# A helical minibinder on the surface of TsaE

The surface covered here belongs to TsaE, a tRNA threonylcarbamoyladenosine biosynthesis protein from Thermotoga. It combines a helix bearing aromatic, aliphatic and acidic side chains with neighboring strands and loops. A 92-residue helical minibinder lies across it. All structures and binding outcomes here are computed rather than measured.

Target sequence: MTVAKFRGLDETNLKELGKTLVKYLRGRETLVLVGELGSGKTTFVKGMVGGMGLNEDVVRSPTFTLMNVYVGRITIYHLDLYRLEKPDFLLFDVESLIEEDEGVIVVEWGDLYENFWPESSIRVKIEIESENERTVTLEIPEEVNYLVEAVREFEEKVQGS

Starting binder: SKLTREERREERRELIIELGDELHDLDEDEKEEEMKRFRKKHGLSAAESISIASVAAVAYKLRSNGDDEEFEELLDEHLDYFIDALDKKARR

Backbone model:
């Protein structure tokens, strides 16, 4: 487990983190986005989608529809579990989605179902420090240790050189 | 006769509406079984099944509440994805 923490991120930095990370995804990962309402989970996904050369303005939280799909170099399944109040019949299909291993799952509010996700899942914790300041913690399991290169690249961007 | 693009679009739209109506009256176990049948019948992936089922459920709620503009916007937003999913799978 590699843990990386970035303090003082604004909206542009948050998008850049998503953009940088998506470059290293191989198309089979699960990312669990953790944060309060308005913390920047959807902004992070906008960065990922923009990083594939797609129009990030199409990205919205799929709170009502459960899932949006963005197809680029890899396929991103953008889930939002906020409205699932109990085990829902749709969780069976989400489990099947994980088992099919055919795309990147990016799930908002997935920490409501903590034991549901693969042990290889990356956790992206976004904490509100102030109006325009976020702290992001990345937890990168050994199974996806190749993503540490994204951390190093982003560190260079935010520290400058 | 062969359906036009607009006739196929309308046919798929009605499929989503009918699914929403069917799911509404079912308990959670029955919904799961219905979606398994629907997924198999149309050769859908898990992702396609999730997307169709959730949109169908939301569409039912919007229409039942009289939110007609939101209902049309929802279907307009997702229907091309569903047409691609249903038309890309071989049907034999």
């Amino acid at each position: 487990m590699t843990v990386a923490k970035f303090r003082g991120l604004d909206e542009t930095n948050l998008k850049e983190l998503g953009k940088t990370l998506v470059k290293y995804l191989r198309g089979r990962e699960t990312l669990v986005l953790v944060g309060e309402l308005g913390s920047g989970k959807t902004t992070f996904v906008k960065g990922m989608v923009g990083g594939m050369g797609l129009n990030e303005d199409v990205v919205r939280s799929p709170t009502f529809t459960l899932m949006n799909v963005y197809v680029g170099r890899i396929t991103i399944y953008h889930l939002d579990l906020y409205r699932l109040e109990k085990p829902d019949f749709l969780l069976f299909d989400v489990e099947s989605l994980i088992e099919e291993d055919e795309g990147v799952i990016v799930v908002e509010w997935g920490d409501l179902y903590e034991n549901f996700w693969p042990e290889s899942s990356i956790r992206v914790k976004i904490e509100i420090e102030s109006e325009n300041e976020r702290t992001v913690t990345l937890e990168i399991p050994e199974e996806v240790n190749y993503l540490v290169e994204a951390v190093r690249e982003f560190e260079e961007k935010v520290q400058g050189s | 006769s062969k359906l036009t693009r607009e006739e196929r679009r309308e046919e798929r739209r009605e499929l989503i509406i009918e699914l929403g109506d069917e799911l509404h009256d079912l308990d959670e176990d029955e919904k799961e079984e219905e979606m398994k049948r629907f997924r198999k019948k149309h050769g859908l992936s898990a992702a396609e099944s999730i997307s169709i089922a959730s949109v169908a459920a939301v569409a039912y709620k919007l229409r039942s509440n009289g939110d007609d503009e939101e209902f049309e916007e929802l279907l307009d937003e997702h229907l091309d994805y569903f047409i691609d999913a249903l038309d890309k799978k071989a049907r034999r």

Each variant makes substitutions in the binder and is compared with the working design, the best so far, which stays in place unless a replacement is stated.

## The second and third helices

The first variant changes alanine 46 to valine and serine 54 to aspartate. Ala46 rests on target Ser96 and Leu97, and its backbone hydrogen-bonds to Glu100. Ser54 touches target Thr65 and Leu66 and hydrogen-bonds to the Thr65 backbone. Predicted affinity turns out far lower, and no reliable pose emerges. Crowding or a buried charge could be responsible.

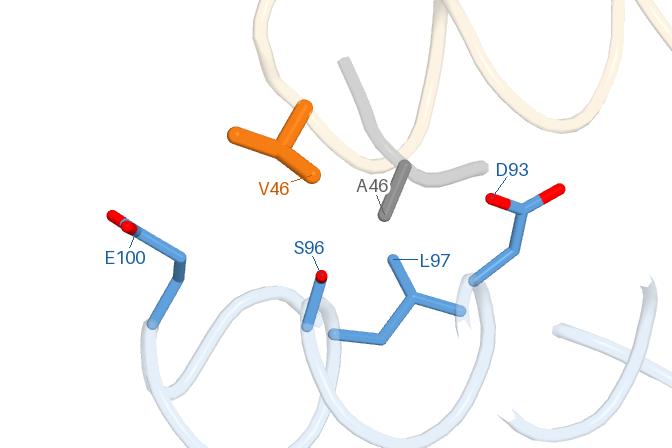
Alanine 46 to valine near target Ser96, Leu97 and Glu100, with the old side chain gray, the new one orange and target residues blue. Each close-up shows one of several predicted models, with close polar atoms joined by dashes; a bond that most other predictions lack is treated as absent in the text.

Methionine 35 to arginine comes with valine 55 to alanine, replacing residues that touch target Phe89 and Thr65, respectively. This variant is expected to bind on par with the working design. Arg35 still meets Phe89, hydrogen-bonds to its backbone and forms a salt bridge with target Asp93. Ala55 has no steady contact, and binder Glu28 loses its bond to Phe89, so gains and losses may cancel.

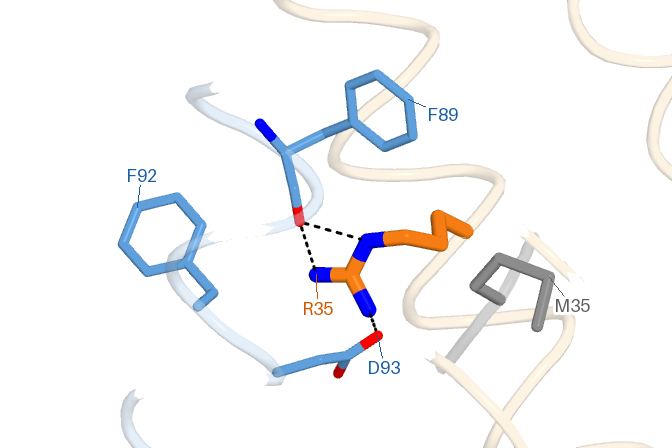
Methionine 35 to arginine near target Phe89, Phe92 and Asp93.

Serine 54 to alanine removes the hydroxyl beside the target's Thr65 backbone. This is expected to weaken the complex. The binder's placement becomes uncertain, which suggests that the hydrogen bond helps seat the helix.

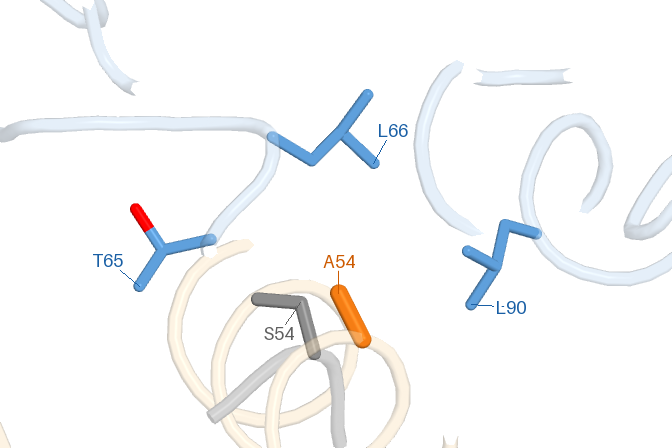
Serine 54 to alanine near target Thr65, Leu66 and Leu90.

Serine 54 to isoleucine puts a branched hydrocarbon at the same contact with target Thr65 and Leu66. Computed affinity is far lower, with no dependable pose. Isoleucine fares worse than alanine, probably because it adds crowding to the loss of the hydroxyl.

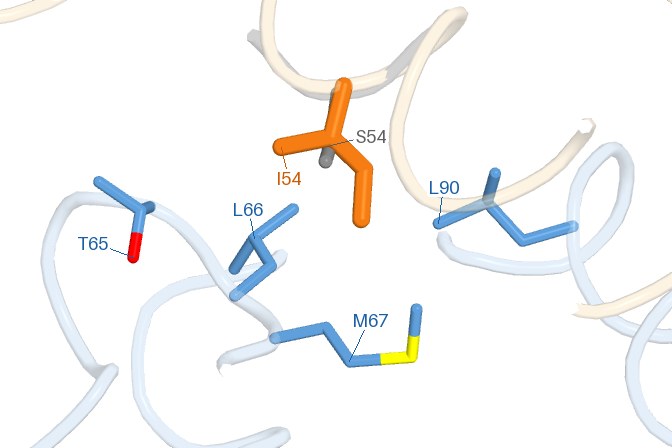
Serine 54 to isoleucine near target Thr65, Leu66, Met67 and Leu90.

Serine 54 to glutamate and valine 55 to tyrosine alter two residues touching target Thr65. The prediction is for much weaker binding. The complex is poorly defined, and although the two effects cannot be separated, both side chains may be too large to lie against this loop.

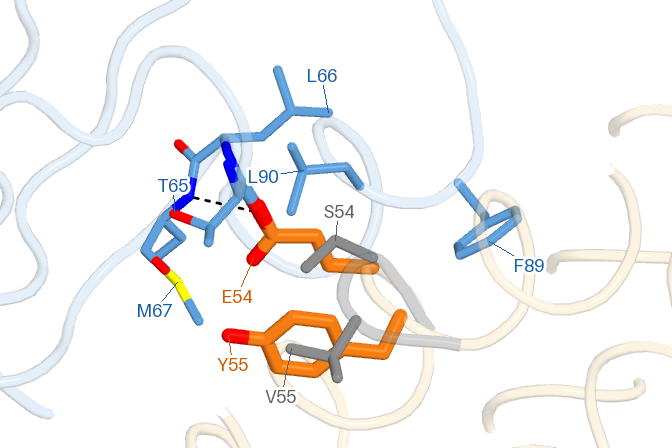
Serine 54 to glutamate and valine 55 to tyrosine near target Thr65, Leu66 and Phe89.

## Contacts around the third helix

Lysine 36 to glycine and histidine 78 to leucine replace residues resting on target Phe92 and Thr65, respectively. Together they are expected to weaken the complex. No clear pose remains to show why, though glycine both removes a packing surface and tends to loosen helices.

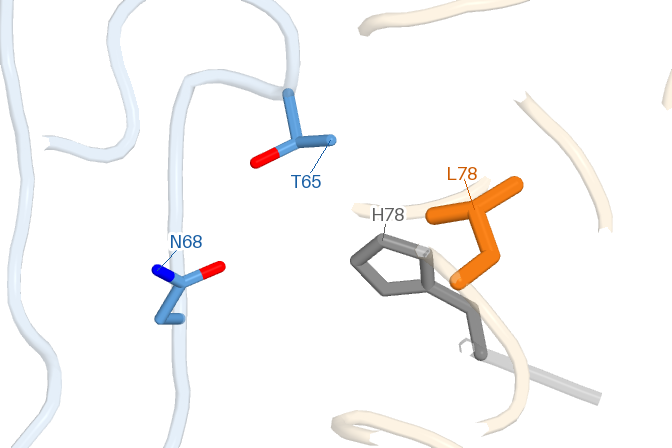
Histidine 78 to leucine near target Thr65 and Asn68.

Alanine 47 to lysine lengthens a side chain that sits against target Tyr77. Predicted affinity drops sharply, and the binder finds no settled position. A long, charged residue probably does not fit where a methyl group does.

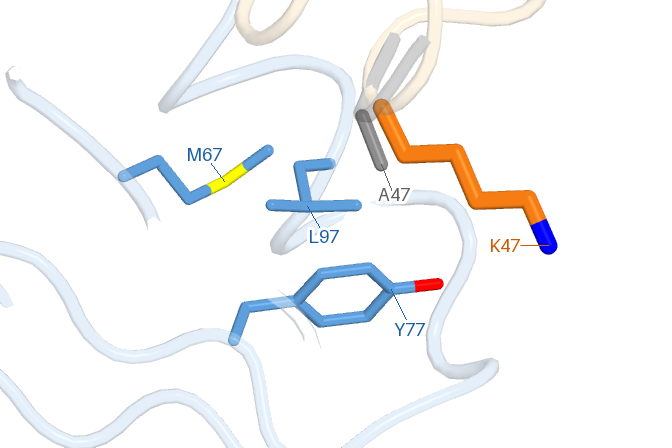
Alanine 47 to lysine near target Met67, Tyr77 and Leu97.

Alanine 47 to glycine instead takes that methyl group away from target Tyr77. The model points to weaker binding than the working design, again with an uncertain pose. Alanine may both fill a small space and steady the helix.

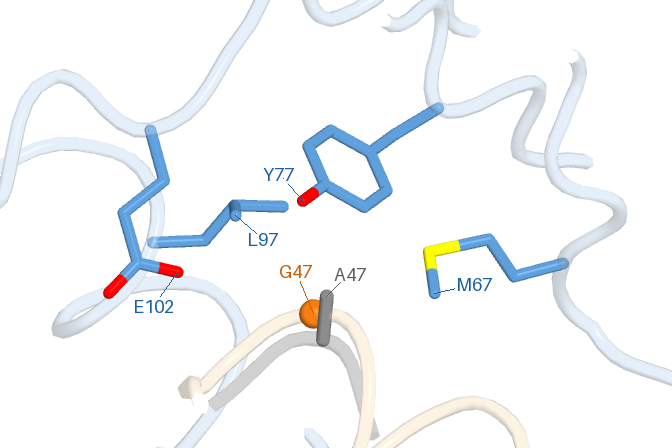
Alanine 47 to glycine near target Met67, Tyr77 and Leu97.

Alanine 53 to leucine enlarges a residue touching target Phe89. This is expected to leave the complex about as strong. Leu53 only grazes target Phe89, Leu90 and Asp93, while binder Met35 gains contact with Asp93. The extra bulk seems to be accommodated without packing closely.

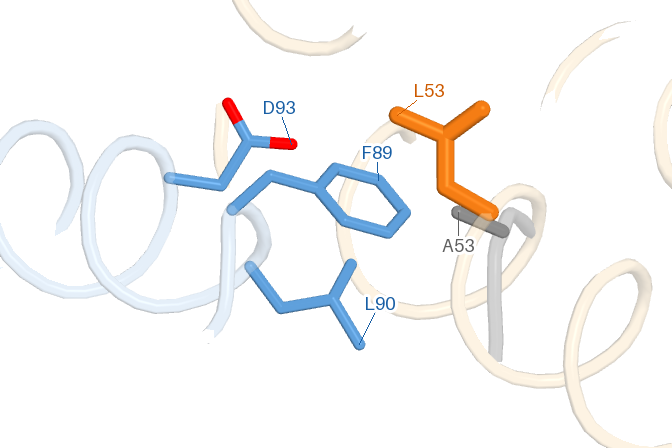
Alanine 53 to leucine near target Phe89, Leu90 and Asp93.

Glutamate 32 to serine and alanine 47 to serine change contacts with target Phe92 and Tyr77, respectively. Computed affinity turns out lower, without a trustworthy pose. Either may be responsible, although the result fits a preference for a small, nonpolar residue at binder position 47.

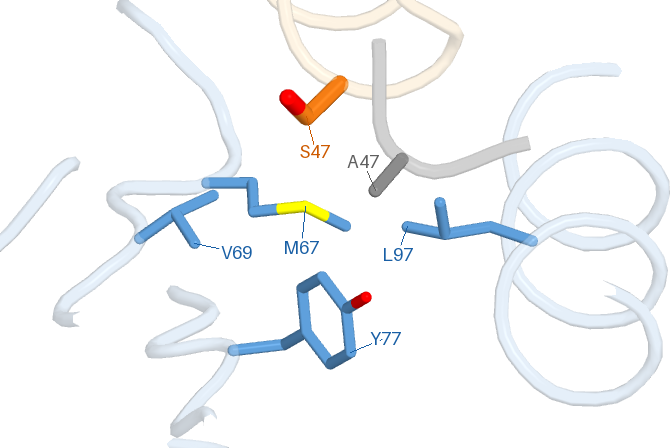
Alanine 47 to serine near target Met67, Val69, Tyr77 and Leu97.

## The target's strands and acidic patch

Lysine 88 to alanine shortens a fourth-helix residue with no steady target contact. This variant is predicted to bind more strongly, and it becomes the working design. Ala88 settles on target Val71, binder Phe82 and Ala85 meet target Val69, and binder Arg92 hydrogen-bonds to the target's Arg73 backbone. Removing the long, charged chain probably lets the helix lie closer to the strand.

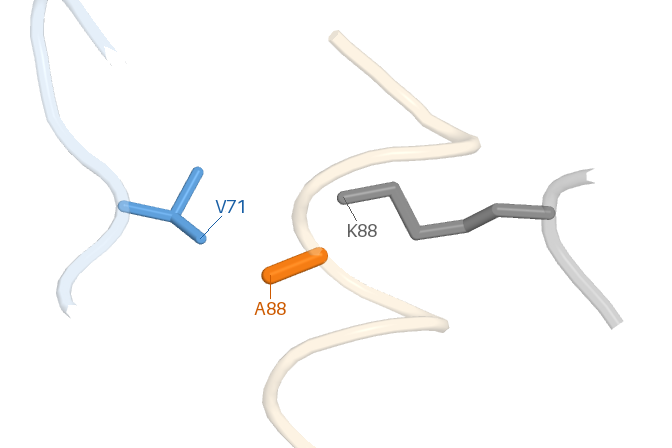
Lysine 88 to alanine near target Val71, with the old binder laid onto the new pose.

Alanine 46 to leucine is paired with serine 49 to isoleucine. Ala46 lies on target Ser96 and Leu97, and Ser49 hydrogen-bonds to target Asp93. The pair is expected to weaken the complex greatly. No convincing pose is found, and added bulk, the missing hydroxyl or both could be the cause.

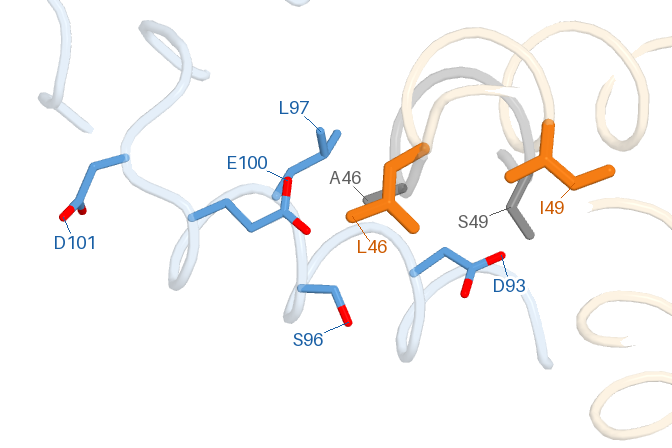
Alanine 46 to leucine and serine 49 to isoleucine near target Asp93, Ser96, Leu97 and Glu100.

## Around target Phe89

Glutamate 28 to leucine and methionine 35 to alanine affect a hydrogen bond to the target's Phe89 backbone and packing on that residue, respectively. Predicted affinity is essentially unchanged. Leu28 merely brushes target Lys86, while Ala35 still touches Phe89. Binder Arg92 gains packing on target Arg73, and binder Ser54 loses packing on Thr65. Neither original side chain appears indispensable.

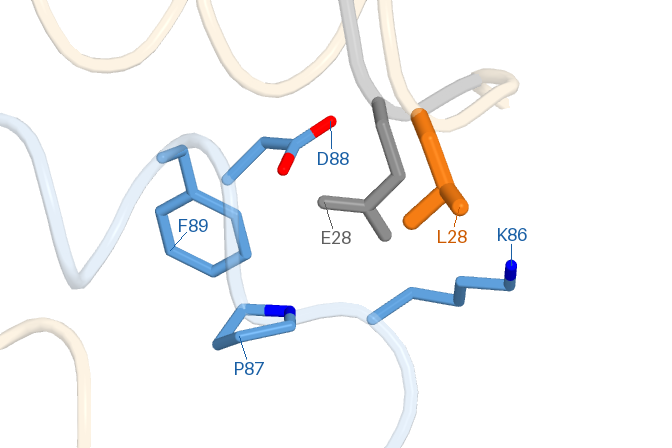
Glutamate 28 to leucine near target Lys86, Pro87, Asp88 and Phe89.

Glutamate 28 to glutamine comes with phenylalanine 82 to methionine. Glu28 bonds to the target's Phe89 backbone, and Phe82 rests on target Met67 and Val69. Stronger binding is predicted, and both substitutions join the working design. Gln28 keeps the backbone bond, adds a hydrogen bond to target Glu85 and packs against Pro87 and Asp88. Met82 touches its partners only lightly, and binder Lys89 reaches target Thr75, while binder Arg92 loses its bond to Arg73. A neutral amide plausibly suits the acidic loop better than a carboxylate, but neither substitution is tested alone.

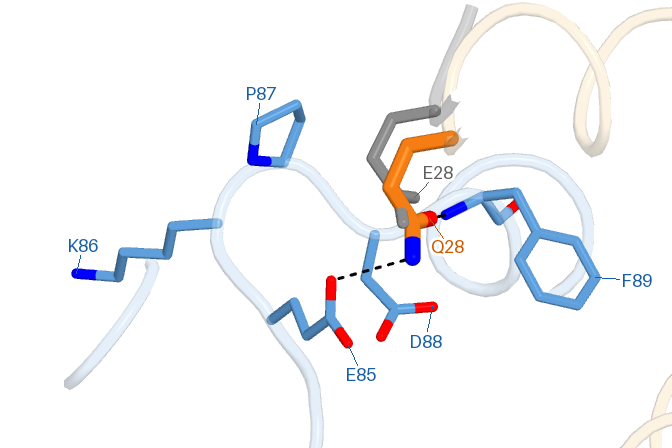
Glutamate 28 to glutamine near target Glu85, Pro87, Asp88 and Phe89.

Leucine 23 to methionine and methionine 35 to leucine swap two side chains that both touch target Phe89. The exchange is expected to strengthen the complex, and both are carried forward. Met23 stays on Phe89, while Leu35 spans target Phe89, Phe92 and Asp93. Among other shifts, the backbones of binder Ile50 and Ser54 gain hydrogen bonds to target Asp93 and Arg83, respectively. The pair may fit the aromatic patch more snugly, though the credit cannot be divided.

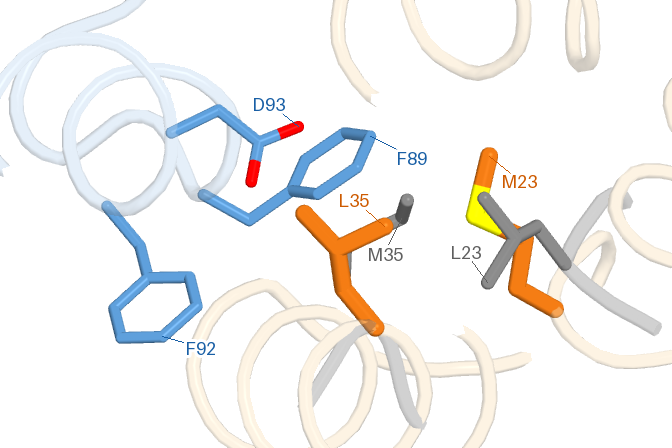
Methionine 35 to leucine and leucine 23 to methionine near target Phe89, Phe92 and Asp93.

## Along the third helix

Serine 49 to alanine removes the hydroxyl that bonds to target Asp93. Predicted affinity turns out far lower. Ala49 hardly reaches Asp93, binder Ile50 loses its backbone bond to it, and binder Leu35 leaves target Phe92. New contacts to target Val94 and Tyr77 do not compensate. The hydroxyl probably satisfies a partly buried carboxylate and holds the neighboring contacts in register.

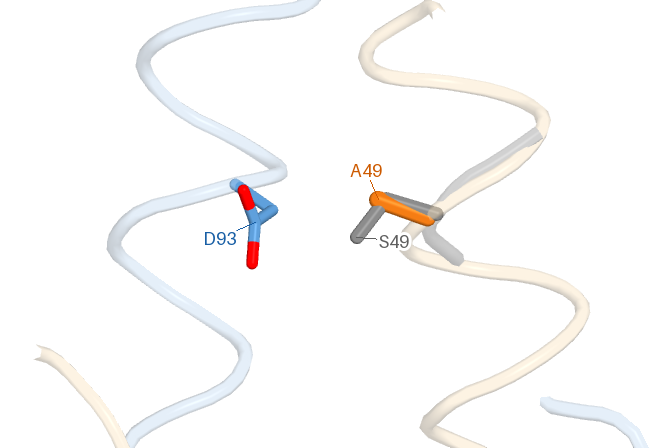
Serine 49 to alanine near target Asp93.

Lysine 61 to glutamate reverses the charge of a residue with no steady target contact. Binding is expected to be on par with the working design, so the substitution is not kept. Glu61 also makes no lasting contact, which likely explains the indifference.

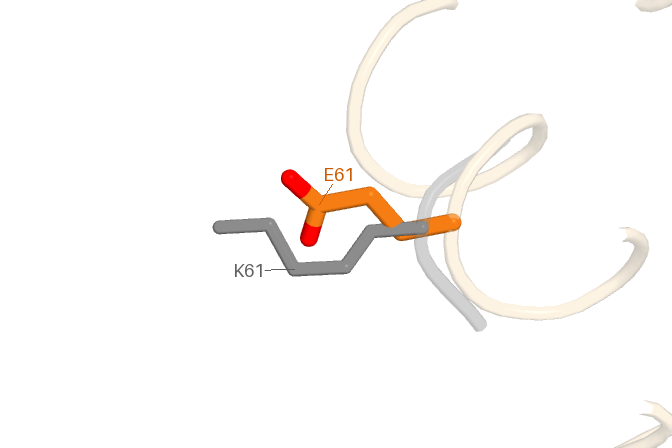
Lysine 61 to glutamate, with no target residue close enough to be drawn.

## What this surface asks of a binder

The best design carries Met23, Gln28, Leu35, Met82 and Ala88, and is predicted to bind far better than the start, with a confidently modelled interface.

Final binder: SKLTREERREERRELIIELGDEMHDLDQDEKEEELKRFRKKHGLSAAESISIASVAAVAYKLRSNGDDEEFEELLDEHLDYMIDALDAKARR

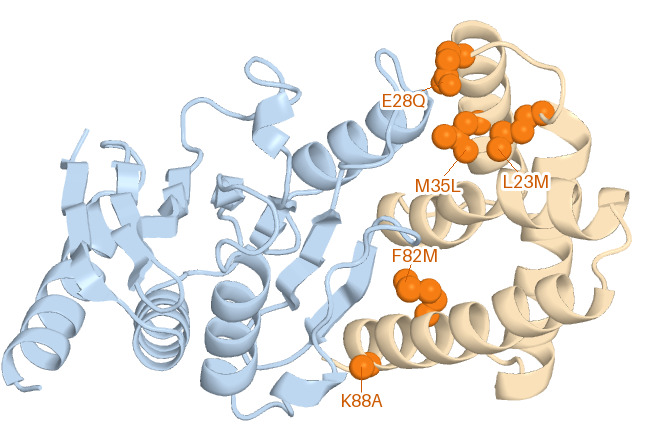
The whole final complex, with the target pale blue, the binder pale orange and side chains that differ from the start as orange spheres.

The predictions favor small side chains along the binder's third helix. Ser49 and Ser54 supply hydroxyls to target Asp93 and the Thr65 backbone, and even alanine is a poor replacement for either. Position 47 prefers alanine to lysine or glycine. Alanine is also the safer choice at 46, although larger residues are tried there only alongside other substitutions. Binder Ile50, which packs on target Leu66, Met67 and Leu97, and binder Arg39, which pairs with Asp93 and Glu100, persist from the start but are never varied.

Around this core, the predictions favor nonpolar cover for target Phe89 and Phe92 from the binder's Met23 and Leu35 together, Gln28 beside the acidic loop (kept jointly with Met82), and alanine at 88 against target Val71. Binder positions 35, 53 and 61 allow some latitude. The main things to avoid are bulk or charge at 47 and 54, and the loss of either serine hydroxyl.